# Fitting a minibinder to a hydrolase surface

The surface this binder covers has three parts: an exposed strand edge, a helix, and a loop carrying proline and phenylalanine. It belongs to 2-hydroxy-6-oxo-6-(2'-aminophenyl)hexa-2,4-dienoic acid hydrolase from Actinomycetes.

Target sequence: MSAIKRDQINVGGLVTNFLSAGSPSAHPLVLLHDGAWGGSAEASWINVIPTLAERYRVIAPDLYGYGASSKMVQLDVAPYEFRLRQVAALLDALNLEDHPAHLVGNSFGGAMALRAATLPWFSWRVSTAVSISGTGGPYRTKEGLAALSHFDGSHADMLRVVRLLTGHFPAIDDHVEVRLRDACNPGHYRAVAAAGLATPFEGAPKRYDDYPRSLRTVRTPLALVSGRQDDLVEPDWAHRIAEHAPSCKVYGIDARHSPNISDPETTAALLLTILGELESGAATQDHTAPGTNR

Starting binder, 84 residues: DELEEYLKFLIELMNDKDDDYVIFKGPSKEYAQALFQRVSNPEGKYFIYYLKIVNFLLENDSDFKKLFSKEELKIIRKIIKKYL

Modelled complex:
């Protein structure tokens, strides 16, 4: 089992901090963390990486605004888009532009994974996409959105944020400490708050966004993981998303919004199963590729 | 007024002097031209907020001013001086 390495790249003055593990010759797997306060690759994936690294070249970046990456916001671009540009720059810096990767994300990171498959300038980099509790935008509960829109910097408020993601789990106090440390990094609050803002003027031309309907033309194998006790999204969000992408596979897990945090062993085992099925489905197309049926 | 509260919050985030660690990247040419149209209309309901955003970007994003002609920049700076 390879050690987890911590490294950084600088592209155009913007730093991406990332974790990596596994054989450099294995199929690349990018892990994308949640967008809640204090998020990071370490907070979300540290206990999942060792299992996945037995099969894959795991790469887990801190997204712009989080962890040790640059606190950057681009005002005229959706948050998932400028962070996908970040991921593209990271993959290029690792000489992986010719090696499509599995994208696995939780919450906002799941939205990134799903949307990456819909974007012509990125989708060629994606061999499969898996979203854990990330809808891509729609079917988020109003209560969840409101509860996660605020963070006051205190330990008690970070515990509240973490309980929304996971409920209670044995290592919750250790997780809260990691997130609170990262939430106190200079620039984190402003970068996260500003990235959530819409275009700041009325009547501005907007690029048409027909997601989730844009999934209907996606050929990339997709999977959705729905936590059965997740209160931050509508209970049927995954099946409603899958209506737009019939080959999309839907899985359940007995957890809340972020099982990669609360149930890392179960989540890692499930991810290996999902990725194995998506890889096989792409090859055979006998049960997941309706375009090959006659 | 949701747009007004949004603009106030964005300006508050931009103007925090202790937050030098945030890199605000300004925009595409389309976004910059839309802001120019807004700051060229002092009668606009949200004029002062858009002017503060433009002023911040001119000072904090070295690529932002390159999206304007010299003539447009003269207009913007004159408006900034008059209203800010």
């Amino acid at each position: 089992m390879s050690a987890i390495k911590r490294d950084q790249i600088n592209v155009g003055g913007l730093v991406t901090n990332f974790l990596s593990a596994g054989s450099p010759s294995a199929h690349p797997l990018v892990l994308l963390h949640d967008g809640a306060w204090g998020g990071s690759a370490e907070a979300s994936w540290i206990n999942v990486i060792p299992t996945l690294a037995e099969r894959y070249r795991v790469i887990a970046p801190d997204l712009y605004g989080y962890g040790a990456s640059s606190k950057m916001v681009q005002l005229d671009v959706a948050p998932y888009e400028f962070r996908l540009r970040q991921v593209a720059a990271l993959l290029d810096a690792l000489n992986l532009e010719d090696h499509p990767a599995h994208l696995v994300g939780n919450s906002f990171g799941g939205a990134m994974a799903l949307r990456a498959a819909t974007l012509p300038w990125f989708s060629w980099r994606v061999s499969t996409a898996v979203s854990i509790s990330g809808t891509g935008g729609p079917y988020r509960t109003k209560e969840g959105l409101a509860a996660l829109s605020h963070f006051d910097g205190s330990h008690a408020d970070m515990l509240r944020v973490v309980r929304l993601l996971t409920g209670h789990f044995p290592a919750i106090d250790d997780h809260v400490e990691v997130r609170l440390r990262d939430a106190c990094n200079p620039g984190h609050y402003r970068a996260v708050a500003a990235a959530g803002l819409a275009t700041p003027f009325e009547g501005a031309p907007k690029r048409y966004d027909d997601y989730p309907r844009s999934l209907r033309t996606v050929r990339t194998p997709l999977a959705l993981v729905s936590g059965r006790q997740d209160d931050l999204v509508e209970p049927d969000w995954a099946h409603r998303i899958a209506e737009h992408a019939p080959s999309c596979k839907v899985y359940g897990i007995d957890a809340r919004h972020s099982p990669n945090i609360s149930d890392p062993e179960t989540t890692a085992a499930l991810l290996l199963t999902i990725l194995g099925e998506l890889e096989s489905g792409a090859a055979t197309q006998d049960h997941t590729a309706p375009g090959t049926n006659r | 007024d949701e747009l007004e509260e949004y603009l106030k919050f964005l300006i508050e985030l931009m103007n925090d002097k202790d937050d030098d660690y945030v890199i605000f990247k300004g925009p595409s040419k389309e976004y910059a031209q839309a802001l120019f149209q807004r700051v060229s209309n002092p009668e606009g309901k949200y004029f002062i907020y858009y002017l503060k955003i433009v002023n911040f970007l001119l000072e904090n994003d070295s690529d932002f001013k390159k999206l304007f002609s010299k003539e447009e920049l003269k207009i913007i700076r004159k408006i900034i001086k008059k209203y800010l």

All structures and binding outcomes here are predictions, with no experiments behind them. Substitutions are always in the binder, and each variant is built on and compared with the reference, the best design so far.

## Along the target's helix and strand

Problem: Binder Asp19 forms a salt bridge with target Arg190. Is D19N bad news for binding?

Solution: Neither good nor bad, by prediction, so the reference stays. Asn19 has no steady partner, while binder Pro27 gains contact with target Leu75. The bridge appears dispensable.

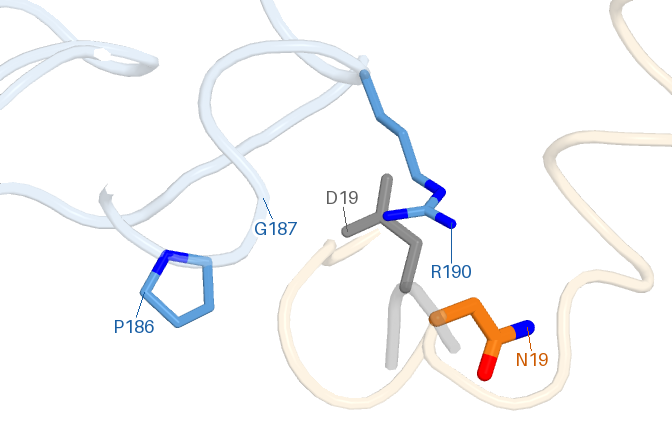
D19N, old side chain gray and new one orange, with target Pro186, Gly187 and Arg190 in blue. Each close-up shows one of several predicted models, with close polar atoms joined by dashes; a bond that most other predictions lack is treated as absent in the text.

Problem: Binder Val22 rests on target Gly187 and Arg190. Its neighbor Ile23 touches target Leu14 and Met72 and pairs, backbone to backbone, with Lys71 and Val73. Is V22E+I23M tolerated without loss of affinity?

Solution: No, predicted affinity falls, and the binder cannot be placed reliably. A charge in valine's snug position may be costly, though methionine could contribute.

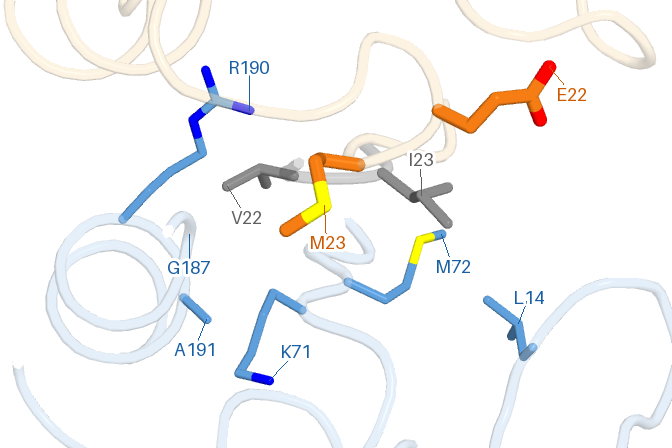
V22E+I23M with target Leu14, Lys71, Met72, Gly187 and Arg190.

Problem: Binder Ile23 lies along the target strand, while Tyr50 touches target Phe201 and hydrogen-bonds to Pro200's backbone. Does I23L+Y50F weaken binding?

Solution: No, modelled binding looks unaffected, and the reference stays. Leu23 keeps the backbone pairing without the side-chain packing, and Phe50 keeps the ring contact without the hydrogen bond. The retained interactions may be the more important ones.

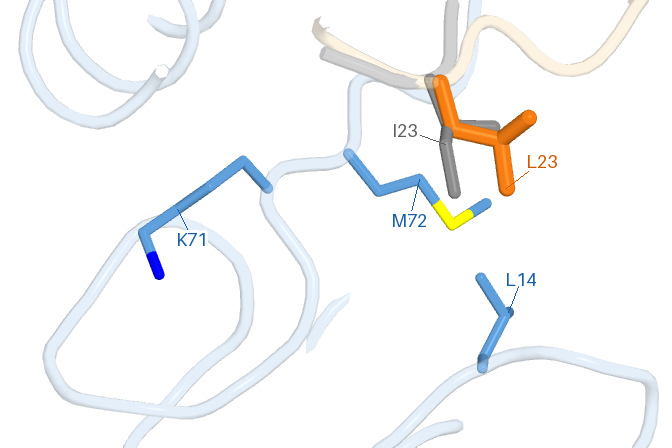
I23L with target Leu14, Lys71 and Met72.

Problem: In the binder's first helix, Leu3 touches target Glu202, and Leu10 nestles against target Leu75, Leu197 and Pro200. What does L3E+L10K do to affinity?

Solution: It lowers predicted affinity and leaves the binding geometry uncertain. Burying lysine among nonpolar residues is a plausible cause, but neither substitution is tested alone.

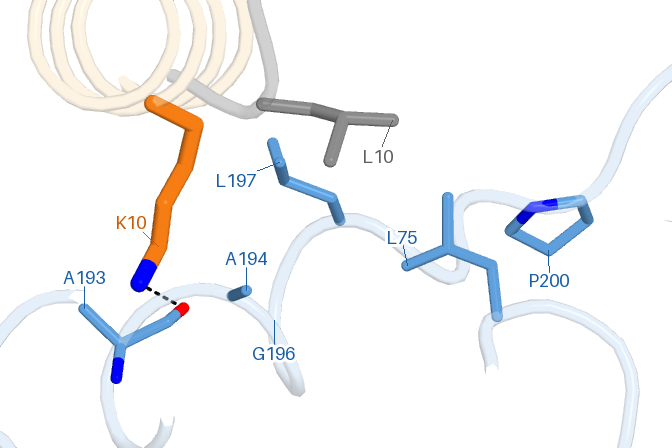
L10K with target Leu75, Leu197 and Pro200.

Problem: Binder Lys25 lies against target Met72 and Gln74 and pairs with the backbone of Val73 and Leu75. Binder Pro27 touches target Asp76. Does K25I+P27K raise, lower or preserve binding?

Solution: It lowers computed binding. No dependable arrangement emerges, so contacts cannot explain the loss.

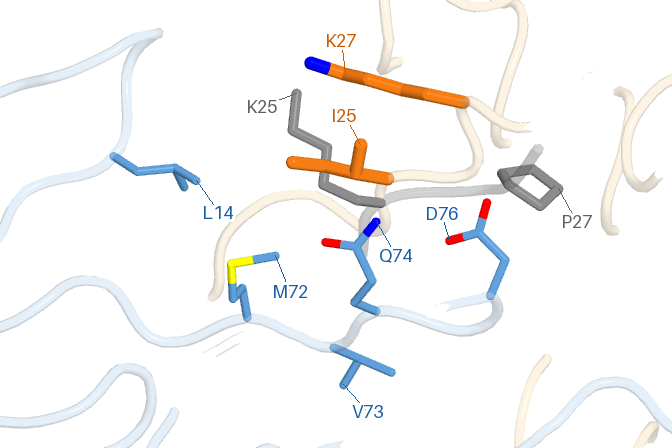
K25I+P27K with target Met72, Val73, Gln74 and Asp76.

## Around the ends of the target's helix

Problem: Tyr21, in a binder loop, leans on target Pro186. Does Y21E weaken or strengthen binding?

Solution: It strengthens predicted binding and becomes the reference. Glu21 touches the same proline, so contacts offer no explanation. A negative charge may suit the neighborhood of target Lys71 and Arg190.

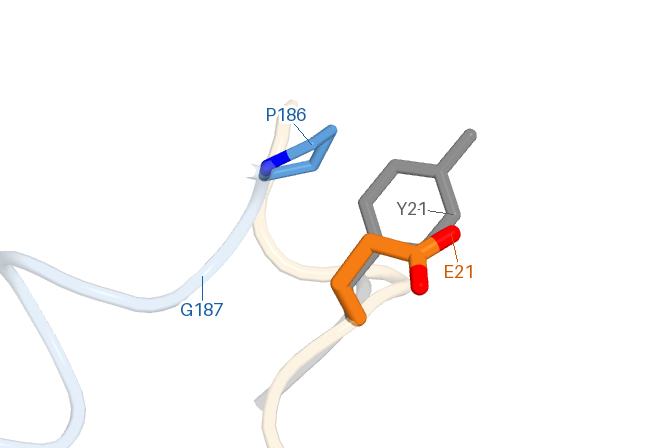
Y21E with target Pro186 and Gly187.

Problem: Tyr6, in the binder's first helix, sits against target Leu197. Is Y6K bad news for binding?

Solution: No, the prediction is good news, and Y6K joins the reference. Lys6 only grazes Leu197, but binder Leu7 now meets target Pro200, and binder Asp19 and Arg38 form salt bridges with target Arg190 and Glu202, respectively. Removing the ring may let the binder settle better.

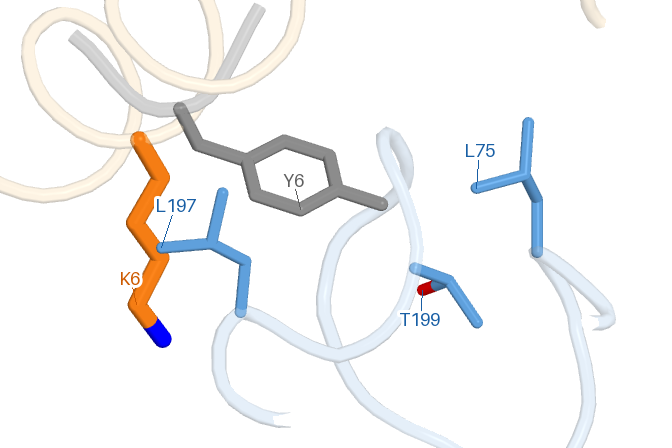
Y6K with target Leu75, Leu197 and Thr199.

Problem: Binder Leu10 contacts target Leu75 and Leu197, and Arg38, in the binder's second helix, pairs with target Glu202. Is L10I+R38H tolerated without loss of affinity?

Solution: No, affinity is predicted to drop. Ile10 keeps both partners, while His38 makes no lasting contact. Histidine's shorter reach or isoleucine's poorer fit in a helix could be responsible.

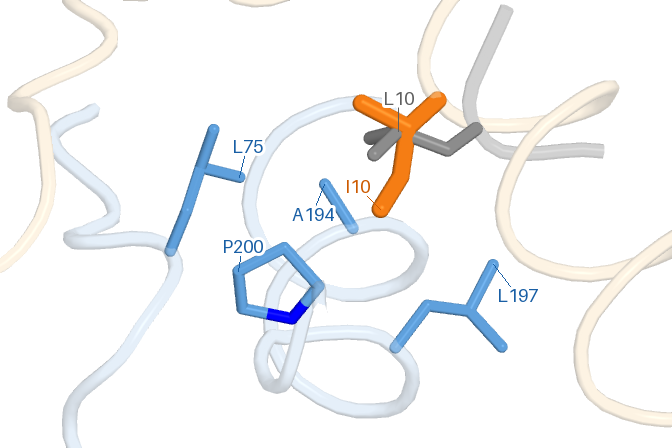
L10I with target Leu75, Ala194, Leu197 and Pro200.

Problem: The backbone of binder Met14 hydrogen-bonds to target Arg190, and binder Glu21 touches target Pro186. Does M14E+E21W weaken binding?

Solution: Yes, predicted binding is far weaker, with no trustworthy placement. Glutamate may unsettle packing around the first helix, or tryptophan may be too bulky for the loop.

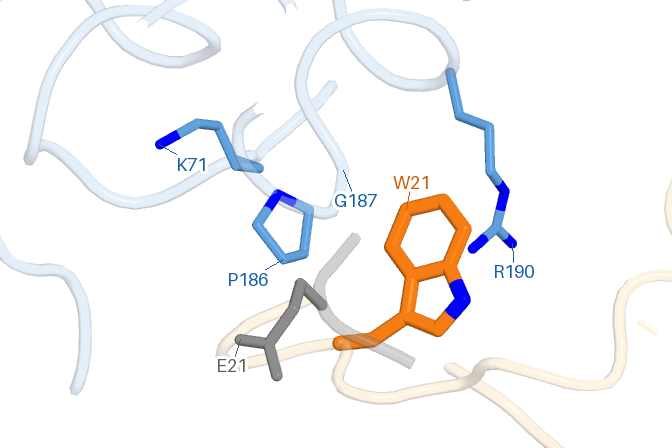
E21W, laid onto the earlier design's pose, with target Lys71, Pro186, Gly187 and Arg190.

## The paired strands

Problem: Consider K25T+R38F, which replaces the lysine lying across target Met72 and Gln74 and the arginine paired with target Glu202. Does it raise, lower or preserve binding?

Solution: It lowers expected binding. Thr25 adds a hydrogen bond to target Val73 but loses the Gln74 contact and the backbone pairing with Leu75. Phe38 touches target Glu202 without a salt bridge, and binder Asp19 loses its bridge too. Frayed strand pairing may contribute.

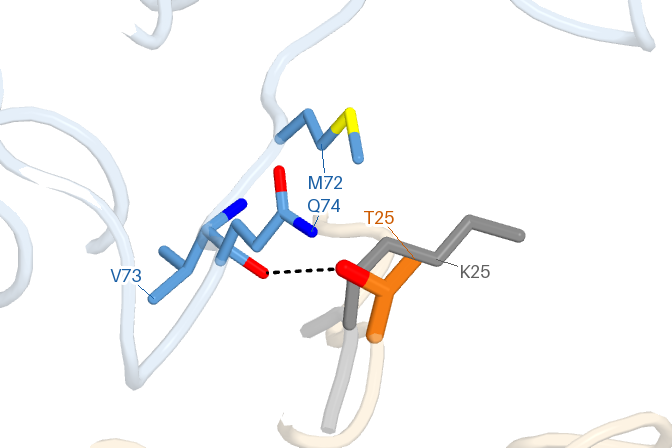
K25T with target Met72, Val73 and Gln74.

Problem: Binder Lys25 spans the target from Met72 to Leu75. Does K25I alone weaken or strengthen binding?

Solution: Neither; predicted binding is steady, and the reference keeps lysine. Ile25 preserves the packing and both backbone partners, although two contacts elsewhere lapse. Positive charge seems unnecessary here.

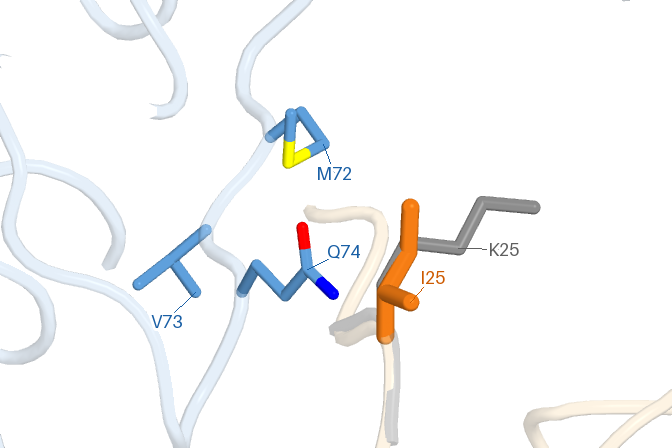
K25I with target Met72, Val73 and Gln74.

Problem: Binder Ile23 fits against target Leu14 and Met72. Is I23F bad news for binding?

Solution: Yes, the prediction worsens. Phe23 keeps isoleucine's contacts and adds target Ser70, but binder Val22 loses target Ala191. The larger ring may nudge its neighbor out of place.

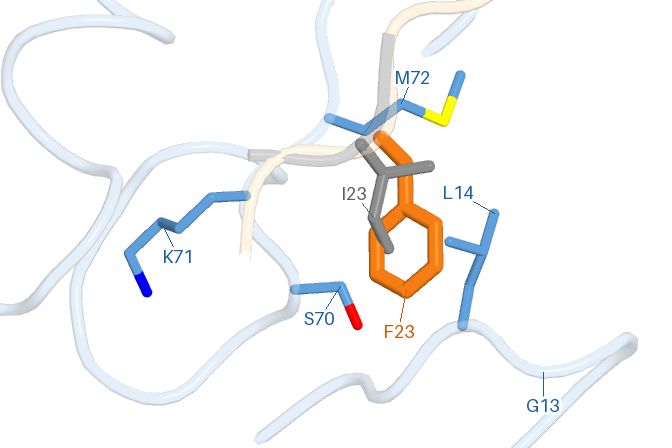
I23F with target Leu14, Ser70, Lys71 and Met72.

## The loops flanking the binder's strand

Problem: Binder Asp20 brushes target Arg190, and the backbone of binder Gly26 hydrogen-bonds to target Gln74. Is D20G+G26I tolerated without loss of affinity?

Solution: Yes, predicted affinity even improves, and both substitutions enter the reference. Gly20's backbone bonds to target Arg190, and Ile26 covers target Leu75 and Asp76. Binder Asp19 loses its salt bridge and Glu21 its proline contact. Glycine may ease the turn while isoleucine adds nonpolar packing, but their contributions cannot be separated.

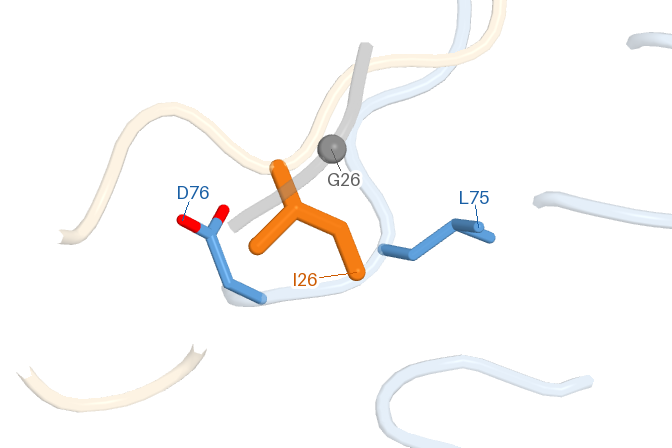
G26I with target Leu75 and Asp76.

Problem: Binder Val22 now sits among target Lys71, Gly187, Arg190 and Ala191, while binder Glu30 touches target Pro205. Does V22E+E30G weaken binding?

Solution: Yes, modelled binding falls sharply. Glu22 finds no stable contact, Gly30 hardly reaches Pro205, and binder Ile23 loses its backbone pairing with target Lys71. Despite nearby positive charges, valine's site seems to prefer a small nonpolar group. Glycine may also destabilize the second helix.

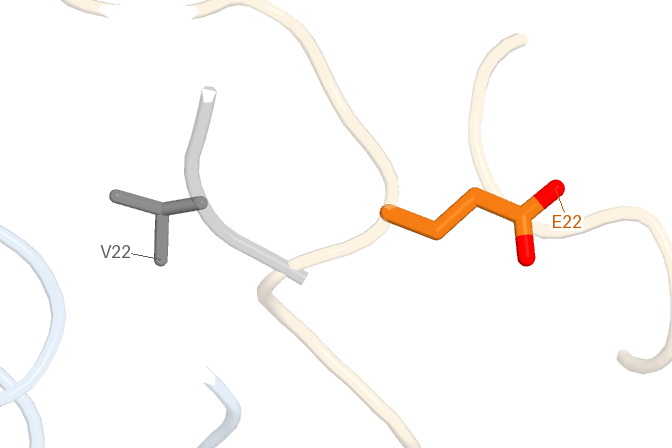
V22E, with the old binder laid onto the new pose.

Problem: Binder Pro27 touches target Gln74 and Asp76. Binder Arg38 holds target Glu202 through a salt bridge and a hydrogen bond to its backbone. What does P27K+R38Q do to affinity?

Solution: It raises predicted affinity, giving a new reference. Lys27 retains target Gln74 and bonds through its own backbone to Asp76, perhaps using the amide hydrogen that proline lacks. Gln38 keeps the bond to Glu202's backbone. P27K fares worse alongside K25I in an earlier background, so context or R38Q may account for the gain.

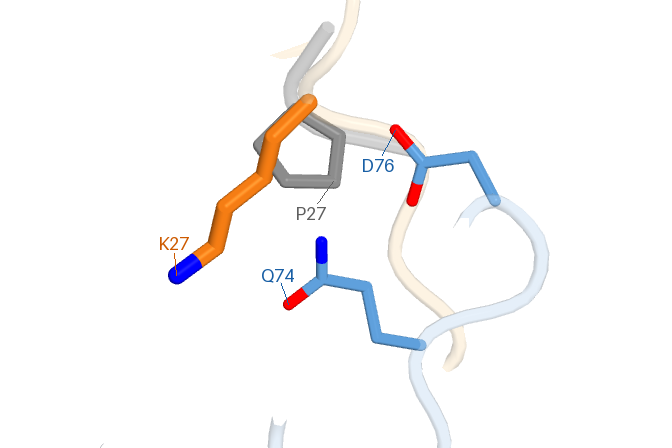
P27K with target Gln74 and Asp76.

## The whole interface

The best design carries Y6K+D20G+Y21E+G26I+P27K+R38Q. It is predicted to bind far better than the start, with a confidently modelled interface.

Final sequence: DELEEKLKFLIELMNDKDDGEVIFKIKSKEYAQALFQQVSNPEGKYFIYYLKIVNFLLENDSDFKKLFSKEELKIIRKIIKKYL

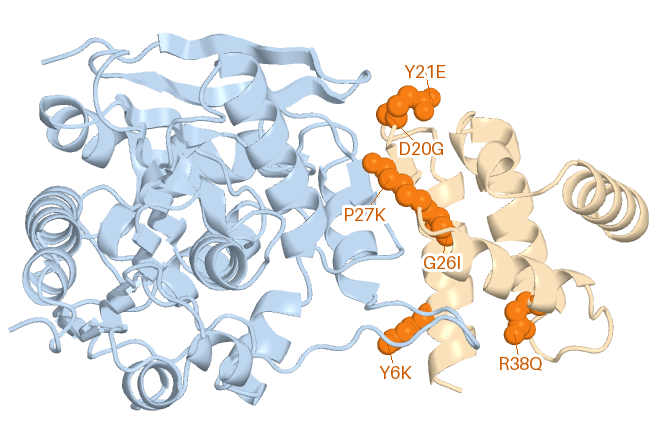
The final complex, target pale blue and binder pale orange, with side chains that differ from the start as orange spheres.

The predictions favor a binder strand whose positions 23 and 25 pair with the backbone of target Lys71, Val73 and Leu75. Isoleucine or leucine suits 23, and lysine or isoleucine suits 25. Around this they favor nonpolar packing: binder Val22 against the target helix, Leu10 and Ile26 on target Leu75, and rings at 31 and 50 against target Phe201.

At the edges, the favored designs carry Lys6, Gly20 and Glu21, with Lys27 and Gln38 together. They hydrogen-bond to target Arg190, Asp76 and Glu202 and apparently need no salt bridges.

The predictions disfavor phenylalanine at 23. On the less certain evidence of paired substitutions, they also argue against lysine at 10, glutamate at 14 or 22, tryptophan at 21, and changes that shorten the strand pairing.